A nanobody against a Chloroflexota ABM domain

The surface this nanobody covers on its target, an ABM domain-containing protein from unclassified Chloroflexota, runs from a helical face across a loop to a strand. It mixes nonpolar side chains with serine, lysine and arginine.

Target sequence: MIVVAAKLKAVEGKGDELEKEFRKLAPKVLKDPGAIIYVVHRKVDAPNEFLVYEKYESGEALKFHGSTEHFREFSKAIATLLDGRPEVGIYNELT

Starting nanobody: EVQLVESGGGLVQAGGSLRLSCVASGIPFLSFYMAWYRQPPGNERDWVATILGGLTTYADSVKGRFTVSRDNAKNTLYLQMNSLEPEDTATYYCWDLIDQIWGQGTLVTVSS

Every structure and outcome here is computed, with no binding measurement behind it. Residues are numbered sequentially along each chain, without an antibody numbering scheme. Each round makes substitutions in the parent, the best nanobody so far, and is judged against it.

Round 1 introduces Leu52Phe/Leu97Tyr/Asp99Arg, and predicted affinity is far lower. In the parent, Leu52 lies against target Phe71 and Pro86, Leu97 meets target Val88 and Ile90, and Asp99 forms a salt bridge with target Lys63. The variant has no reliable binding pose. Placing arginine near that lysine could cause repulsion, but the three effects cannot be separated.

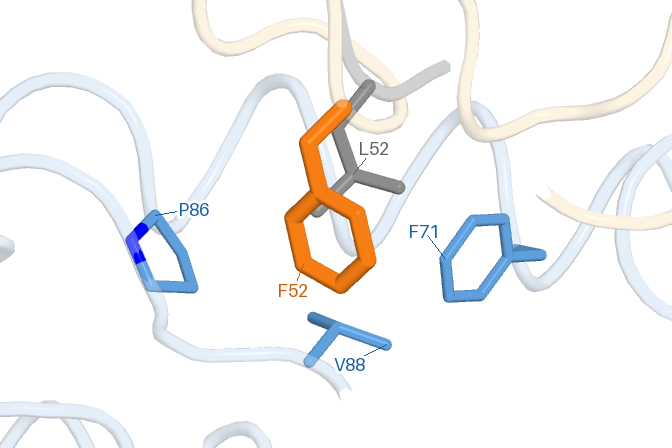
Leu52Phe near target Phe71, Pro86 and Val88, with the old side chain gray, the new one orange and target residues blue. Throughout, dashed lines are the polar contacts of just the one model drawn; the description keeps to bonds found in a majority of the models.

Gly53Glu, in round 2, underperforms badly in silico. This CDR2 glycine only grazes target Phe71, Arg72 and Ser75, and with glutamate the complex cannot be modelled confidently. The position may lack room for a side chain, or the loop may need glycine's backbone freedom.

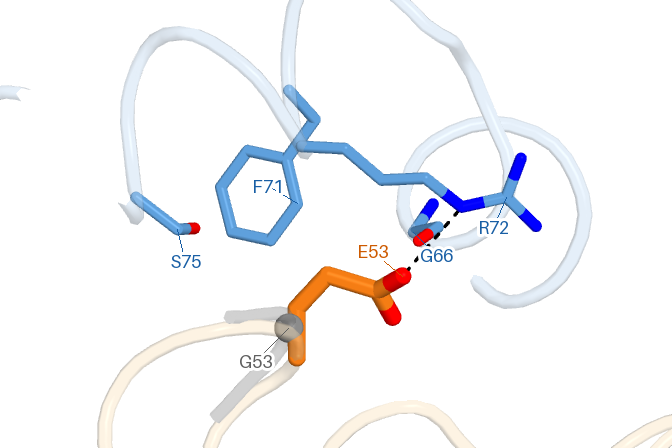
Gly53Glu beside target Phe71, Arg72 and Ser75.

Round 3 tests Leu55Trp, which is expected to reduce affinity greatly. Leu55, also in CDR2, rests on target Ser75, Ala79 and Pro86. Tryptophan yields no dependable pose, perhaps because its large ring does not fit against the helix.

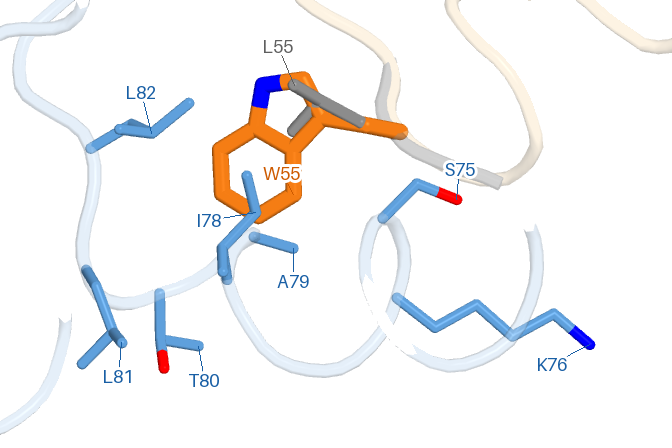
Leu55Trp laid onto the earlier design's pose, near target Ser75, Ile78, Ala79 and Leu82.

With Ile27Thr/Leu55Arg in round 4, predicted affinity is much lower, and the binding mode is uncertain. Ile27 in CDR1 only brushes target Lys63. Arginine at 55 is the likelier culprit, since it brings a long, charged side chain to a largely nonpolar patch.

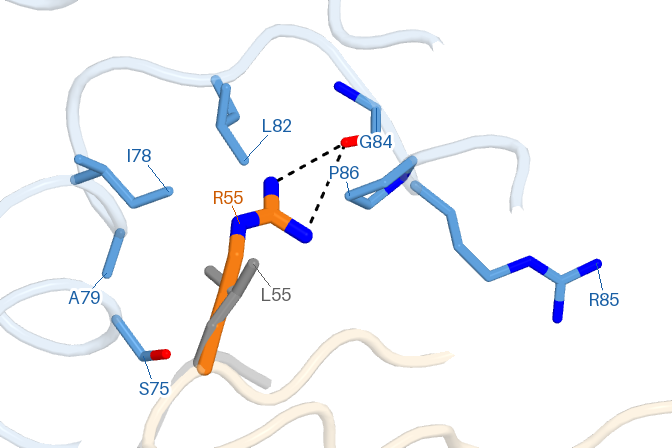
Leu55Arg near target Ser75, Ile78, Ala79 and Pro86.

Round 5 makes Gly54Tyr/Thr57Phe in CDR2, and the variant outperforms the parent in silico. Tyr54 keeps the backbone hydrogen bond to target Ser75 and adds packing against target Arg72 and Lys76, whose long aliphatic stems suit an aromatic ring. Thr57 touched only target Arg85, whereas Phe57 also covers Gly84 and Pro86. Leu55 shifts from target Pro86 to Ile78, and Tyr33 loses its hydrogen bond to the Pro86 backbone. The added packing probably outweighs that loss, and both substitutions are carried forward.

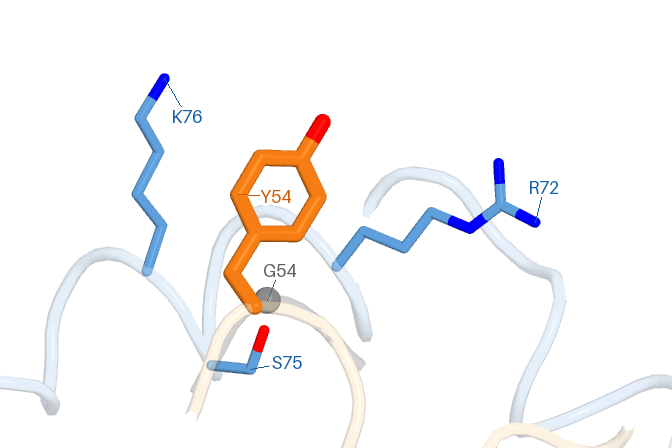
Gly54Tyr beside target Arg72, Ser75 and Lys76.

In round 6, Tyr33Val/Leu55Ile/Gln100Glu is expected to reduce affinity sharply. The parent has Tyr33 on target Val88, Leu55 among target Ser75, Ile78, Ala79 and Leu82, and Gln100 just reaching target Ile90. No trustworthy pose emerges for the variant. Losing the Tyr33 ring is one possible cause among several.

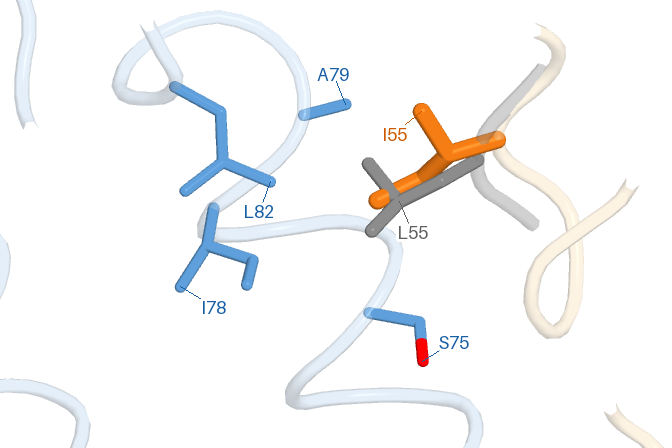
Leu55Ile near target Ser75, Ile78, Ala79 and Leu82.

Phe57Ser/Leu97Ala gives lower predicted affinity in round 7. Ser57 keeps target Arg85 but gives up Gly84 and Pro86, while Ala97 in CDR3 leaves target Val88 and scarcely reaches Ile90. Leu55 also slips from target Ser75 and Ile78 toward Pro86. The smaller side chains appear to bury too little surface.

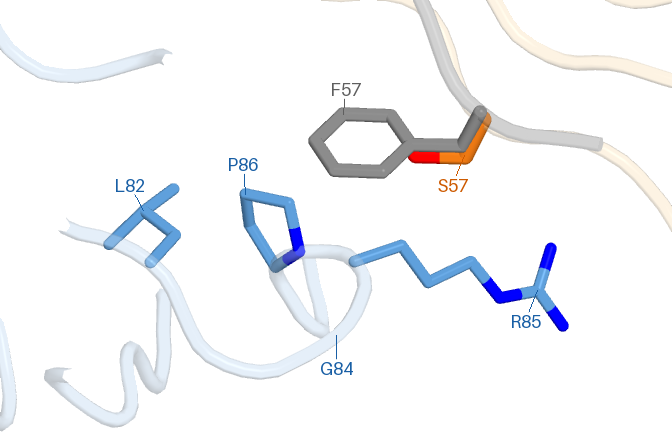
Phe57Ser beside target Leu82, Gly84, Arg85 and Pro86.

Round 8 combines Phe57Ser/Leu97Phe and underperforms the parent by a wide margin in silico, with no reliable pose. It differs from round 7 only at position 97, so alongside Ser57, phenylalanine fares worse than alanine. The site over target Val88 and Ile90 may be too tight for a ring.

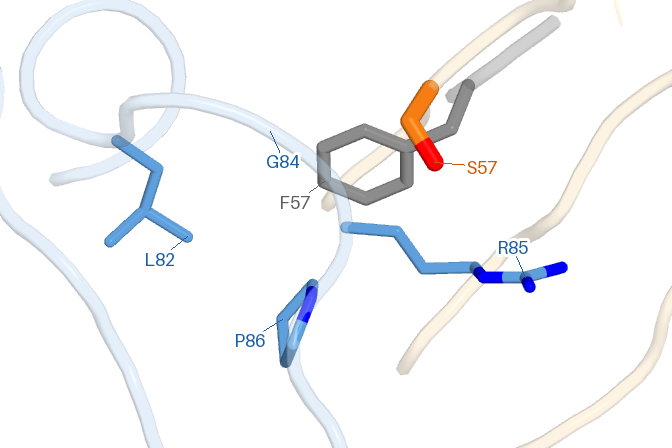
Phe57Ser near target Gly84, Arg85 and Pro86.

Leu55Thr, in round 9, is expected to enhance affinity. Threonine gives up leucine's contacts with target Ile78 and Leu82, keeps Ala79 and hydrogen-bonds to the Ser75 backbone. Tyr33 regains its bond to the target Pro86 backbone, while Ile27 and Phe29 pick up target Lys63 and Phe64, respectively. A compact, polar side chain seems to let the nanobody settle better, and Thr55 joins the parent.

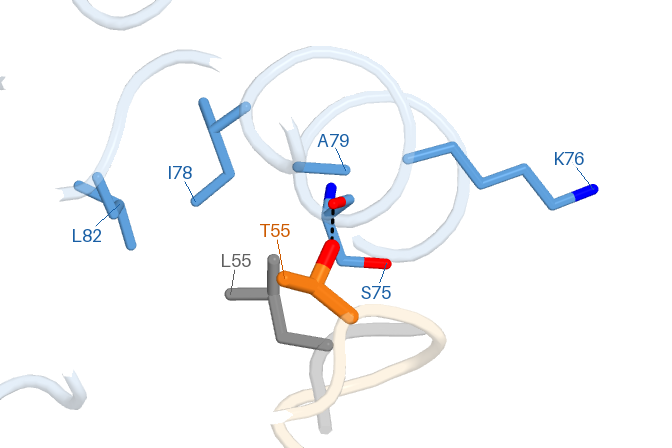
Leu55Thr beside target Ser75, Ile78, Ala79 and Leu82.

Round 10 brings Phe29Glu/Leu52Phe/Ile98Val, and predicted affinity is higher. Phe52 retains target Phe71 and Pro86 and extends to Phe74, Ser75 and Ile78, a mostly hydrophobic cluster suited to its ring. Val98 keeps target Leu62 and adds Lys63. In CDR1, Glu29 abandons phenylalanine's packing on target Lys63, Phe64 and Ser67, only skimming the serine. Ile27 and Asp99 also lose packing against that lysine. Phe52 is a plausible source of the gain, though it is not isolated here and also appeared in round 1. All three substitutions are kept.

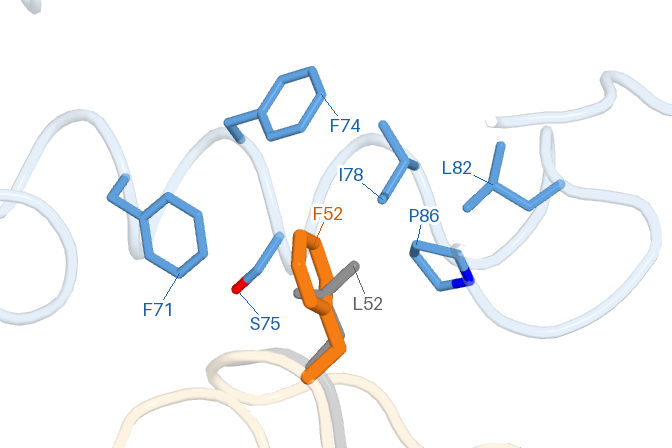
Leu52Phe among target Phe71, Phe74, Ser75, Ile78 and Pro86.

Thr50Gln underperforms in silico in round 11. Glutamine at this CDR2 position keeps threonine's packing on target Arg85 and adds a hydrogen bond to it, but Tyr33 no longer packs against target Pro86. The new bond may not repay the disturbance to its neighbour.

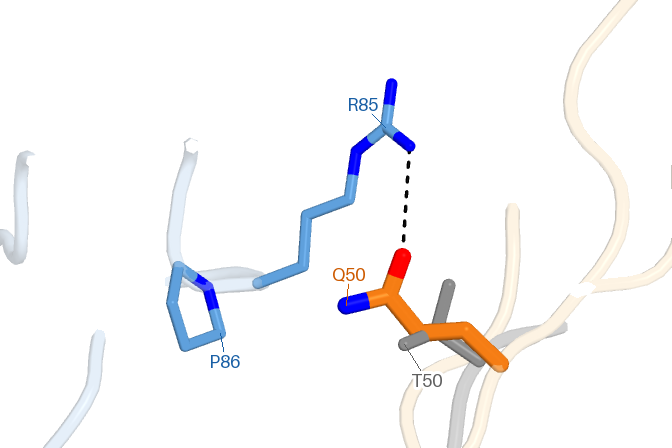
Thr50Gln beside target Arg85 and Pro86.

For Tyr33Ser/Phe52Asp/Phe57Tyr in round 12, predicted affinity is far lower, and the nanobody cannot be placed with confidence. All three parent rings meet target Pro86. Serine removes one, and aspartate replaces another with a charge facing target Phe71, Phe74 and Ile78. Either could be costly, so little is learned about Tyr57.

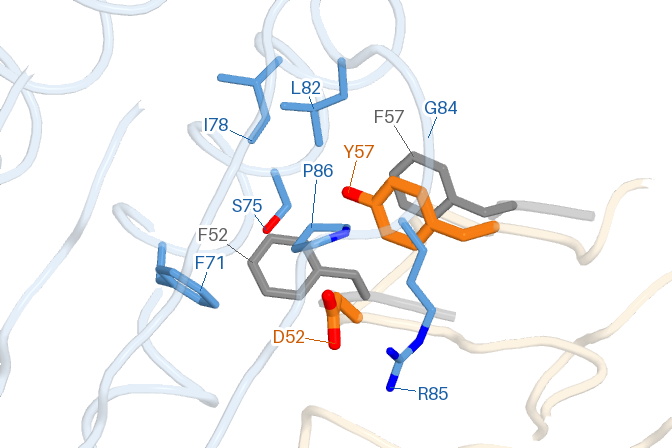
Phe57Tyr and Phe52Asp near target Phe71, Ile78, Arg85 and Pro86.

Round 13 tries Tyr33Phe/Val98Met, which is expected to reduce affinity severely. Phe33 still touches target Val88 but loses both the packing and the backbone hydrogen bond at Pro86. Met98 keeps target Leu62 and loses Lys63. Thr50 also leaves target Arg85, and Phe52 leaves Ser75 and Ile78. The tyrosine hydroxyl may anchor this arrangement, although methionine could also disturb it.

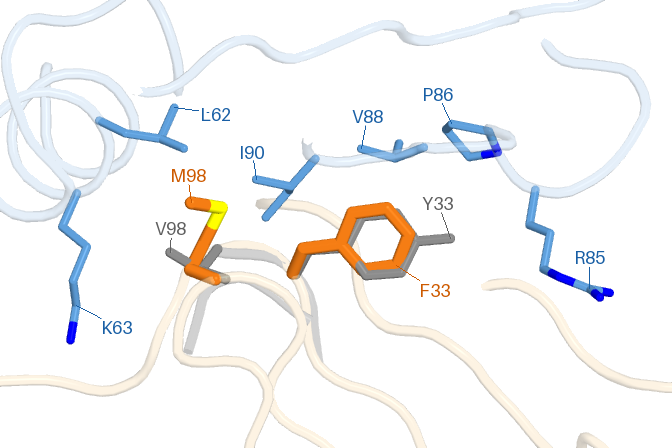
Val98Met and Tyr33Phe near target Leu62, Lys63, Pro86 and Val88.

Tyr33Trp/Thr55His/Phe57Glu underperforms heavily in silico in round 14. Trp33 retains only target Val88. His55 trades the bond to target Ser75 for bonds to the Ala79 and Gly84 backbones, and touches Leu82. Glu57 also bonds to target Gly84 but loses phenylalanine's packing on Leu82 and Pro86. Phe32, Thr50 and Phe52 shed contacts too, suggesting that the new hydrogen bonds cannot make up for a poorer fit.

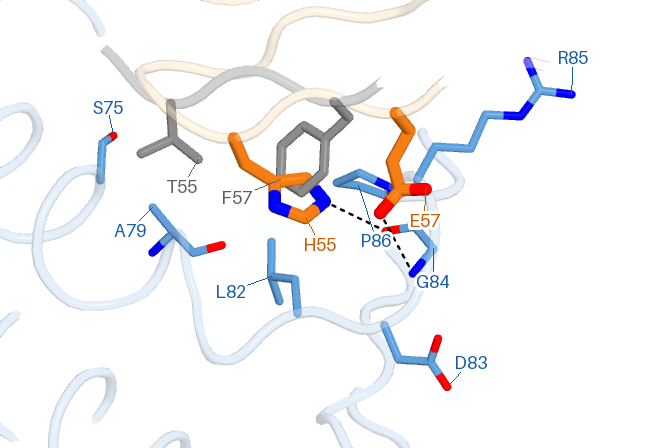
Phe57Glu and Thr55His near target Ser75, Ala79, Gly84 and Arg85.

Round 15 makes Phe32Tyr, and predicted affinity is essentially unchanged. Either ring at this CDR1 position lies on target Leu62, Gly66 and Phe71, so the hydroxyl seems tolerated without adding anything. The parent keeps Phe32.

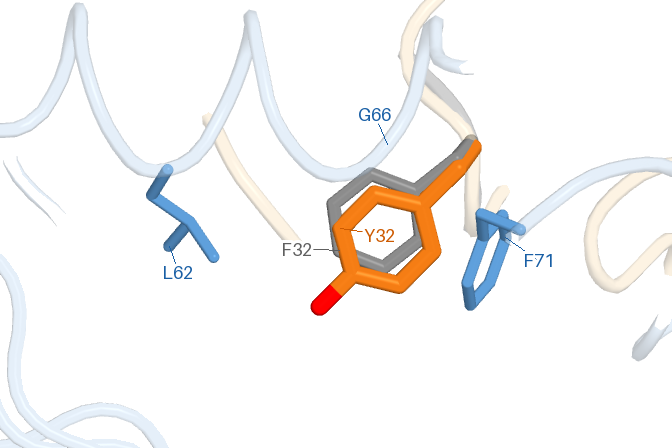
Phe32Tyr beside target Leu62, Gly66 and Phe71.

Ile27Phe/Tyr54Met performs about as well as the parent in silico in round 16, and is not carried forward. Ile27 hardly reached target Lys63, and Phe27 makes no persistent contact. Met54 reproduces tyrosine's packing on target Arg72 and Lys76 and its backbone bond to Ser75, implying that a ring is not essential here.

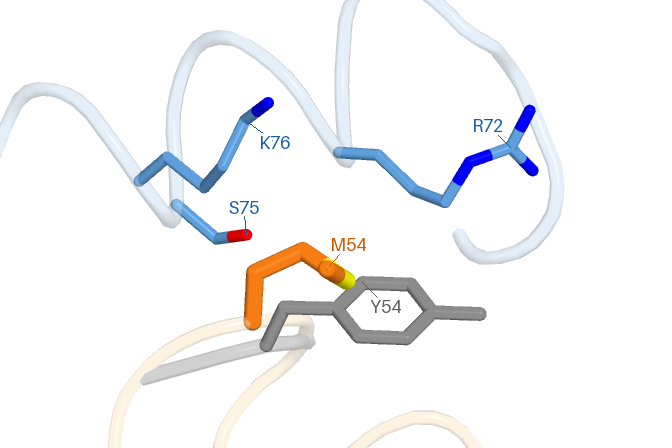
Tyr54Met beside target Arg72, Ser75 and Lys76.

In round 17, Phe32Gly/Val98Ala is expected to reduce affinity. Gly32 only grazes target Gly66 and Phe71, and Ala98 keeps just Lys63, so both positions let go of target Leu62. New packing between Gln100 and target Ile90 apparently does not compensate.

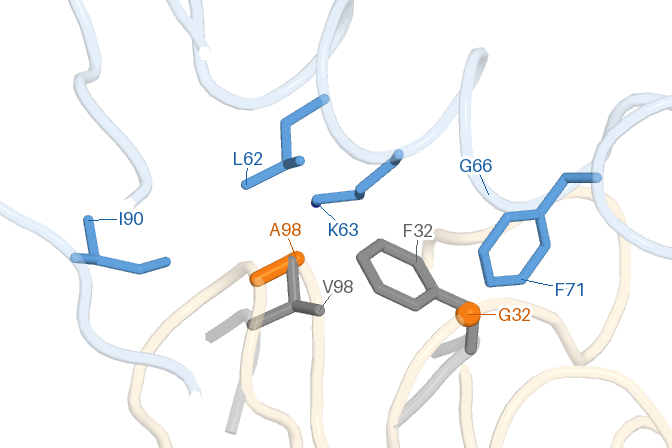
Val98Ala and Phe32Gly near target Leu62, Lys63, Gly66 and Phe71.

The best design overall comes from round 10 and carries Phe29Glu/Leu52Phe/Gly54Tyr/Leu55Thr/Thr57Phe/Ile98Val. Its interface is modelled with confidence, and its predicted affinity is far higher than that of the starting nanobody.

Final nanobody: EVQLVESGGGLVQAGGSLRLSCVASGIPELSFYMAWYRQPPGNERDWVATIFGYTTFYADSVKGRFTVSRDNAKNTLYLQMNSLEPEDTATYYCWDLVDQIWGQGTLVTVSS

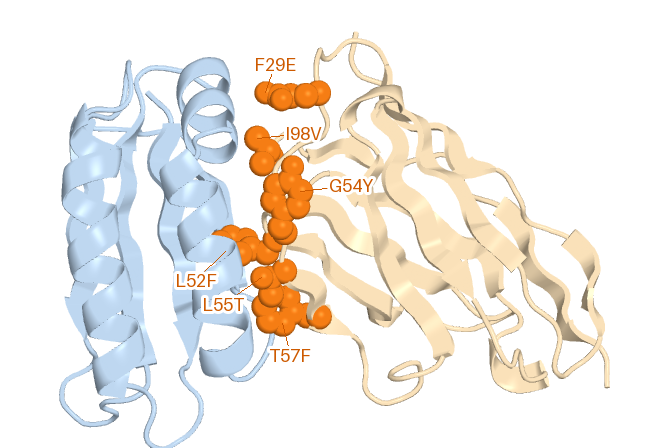
The final complex, with the target pale blue, the nanobody pale orange and side chains that differ from the start as orange spheres.

Against this target, the predictions favor broad nonpolar packing held by hydrogen bonds to the backbone. On the helical face, they favor phenylalanine or tyrosine at binder position 32 over target Leu62 and Phe71, phenylalanine at 52 against target Phe71, Phe74 and Ile78, and tyrosine or methionine at 54 along target Arg72 and Lys76. Binder Thr55 and Tyr33 supply hydrogen bonds to the backbones of target Ser75 and Pro86, while binder Phe57, Thr50 and framework Trp47 cover the loop around target Arg85. In CDR3, Leu97 fits target Val88 and Ile90, Val98 meets target Leu62 and Lys63, and Asp99 pairs with that lysine.

The predictions disfavor glutamate at binder position 53, glutamine at 50, bulky residues at 55 and a ring at 97. On the less direct evidence of combined substitutions, they also argue against replacing Tyr33, putting a charge at 52, reversing the charge at 99, or shrinking the side chains at 32, 57, 97 and 98 below those of the final design.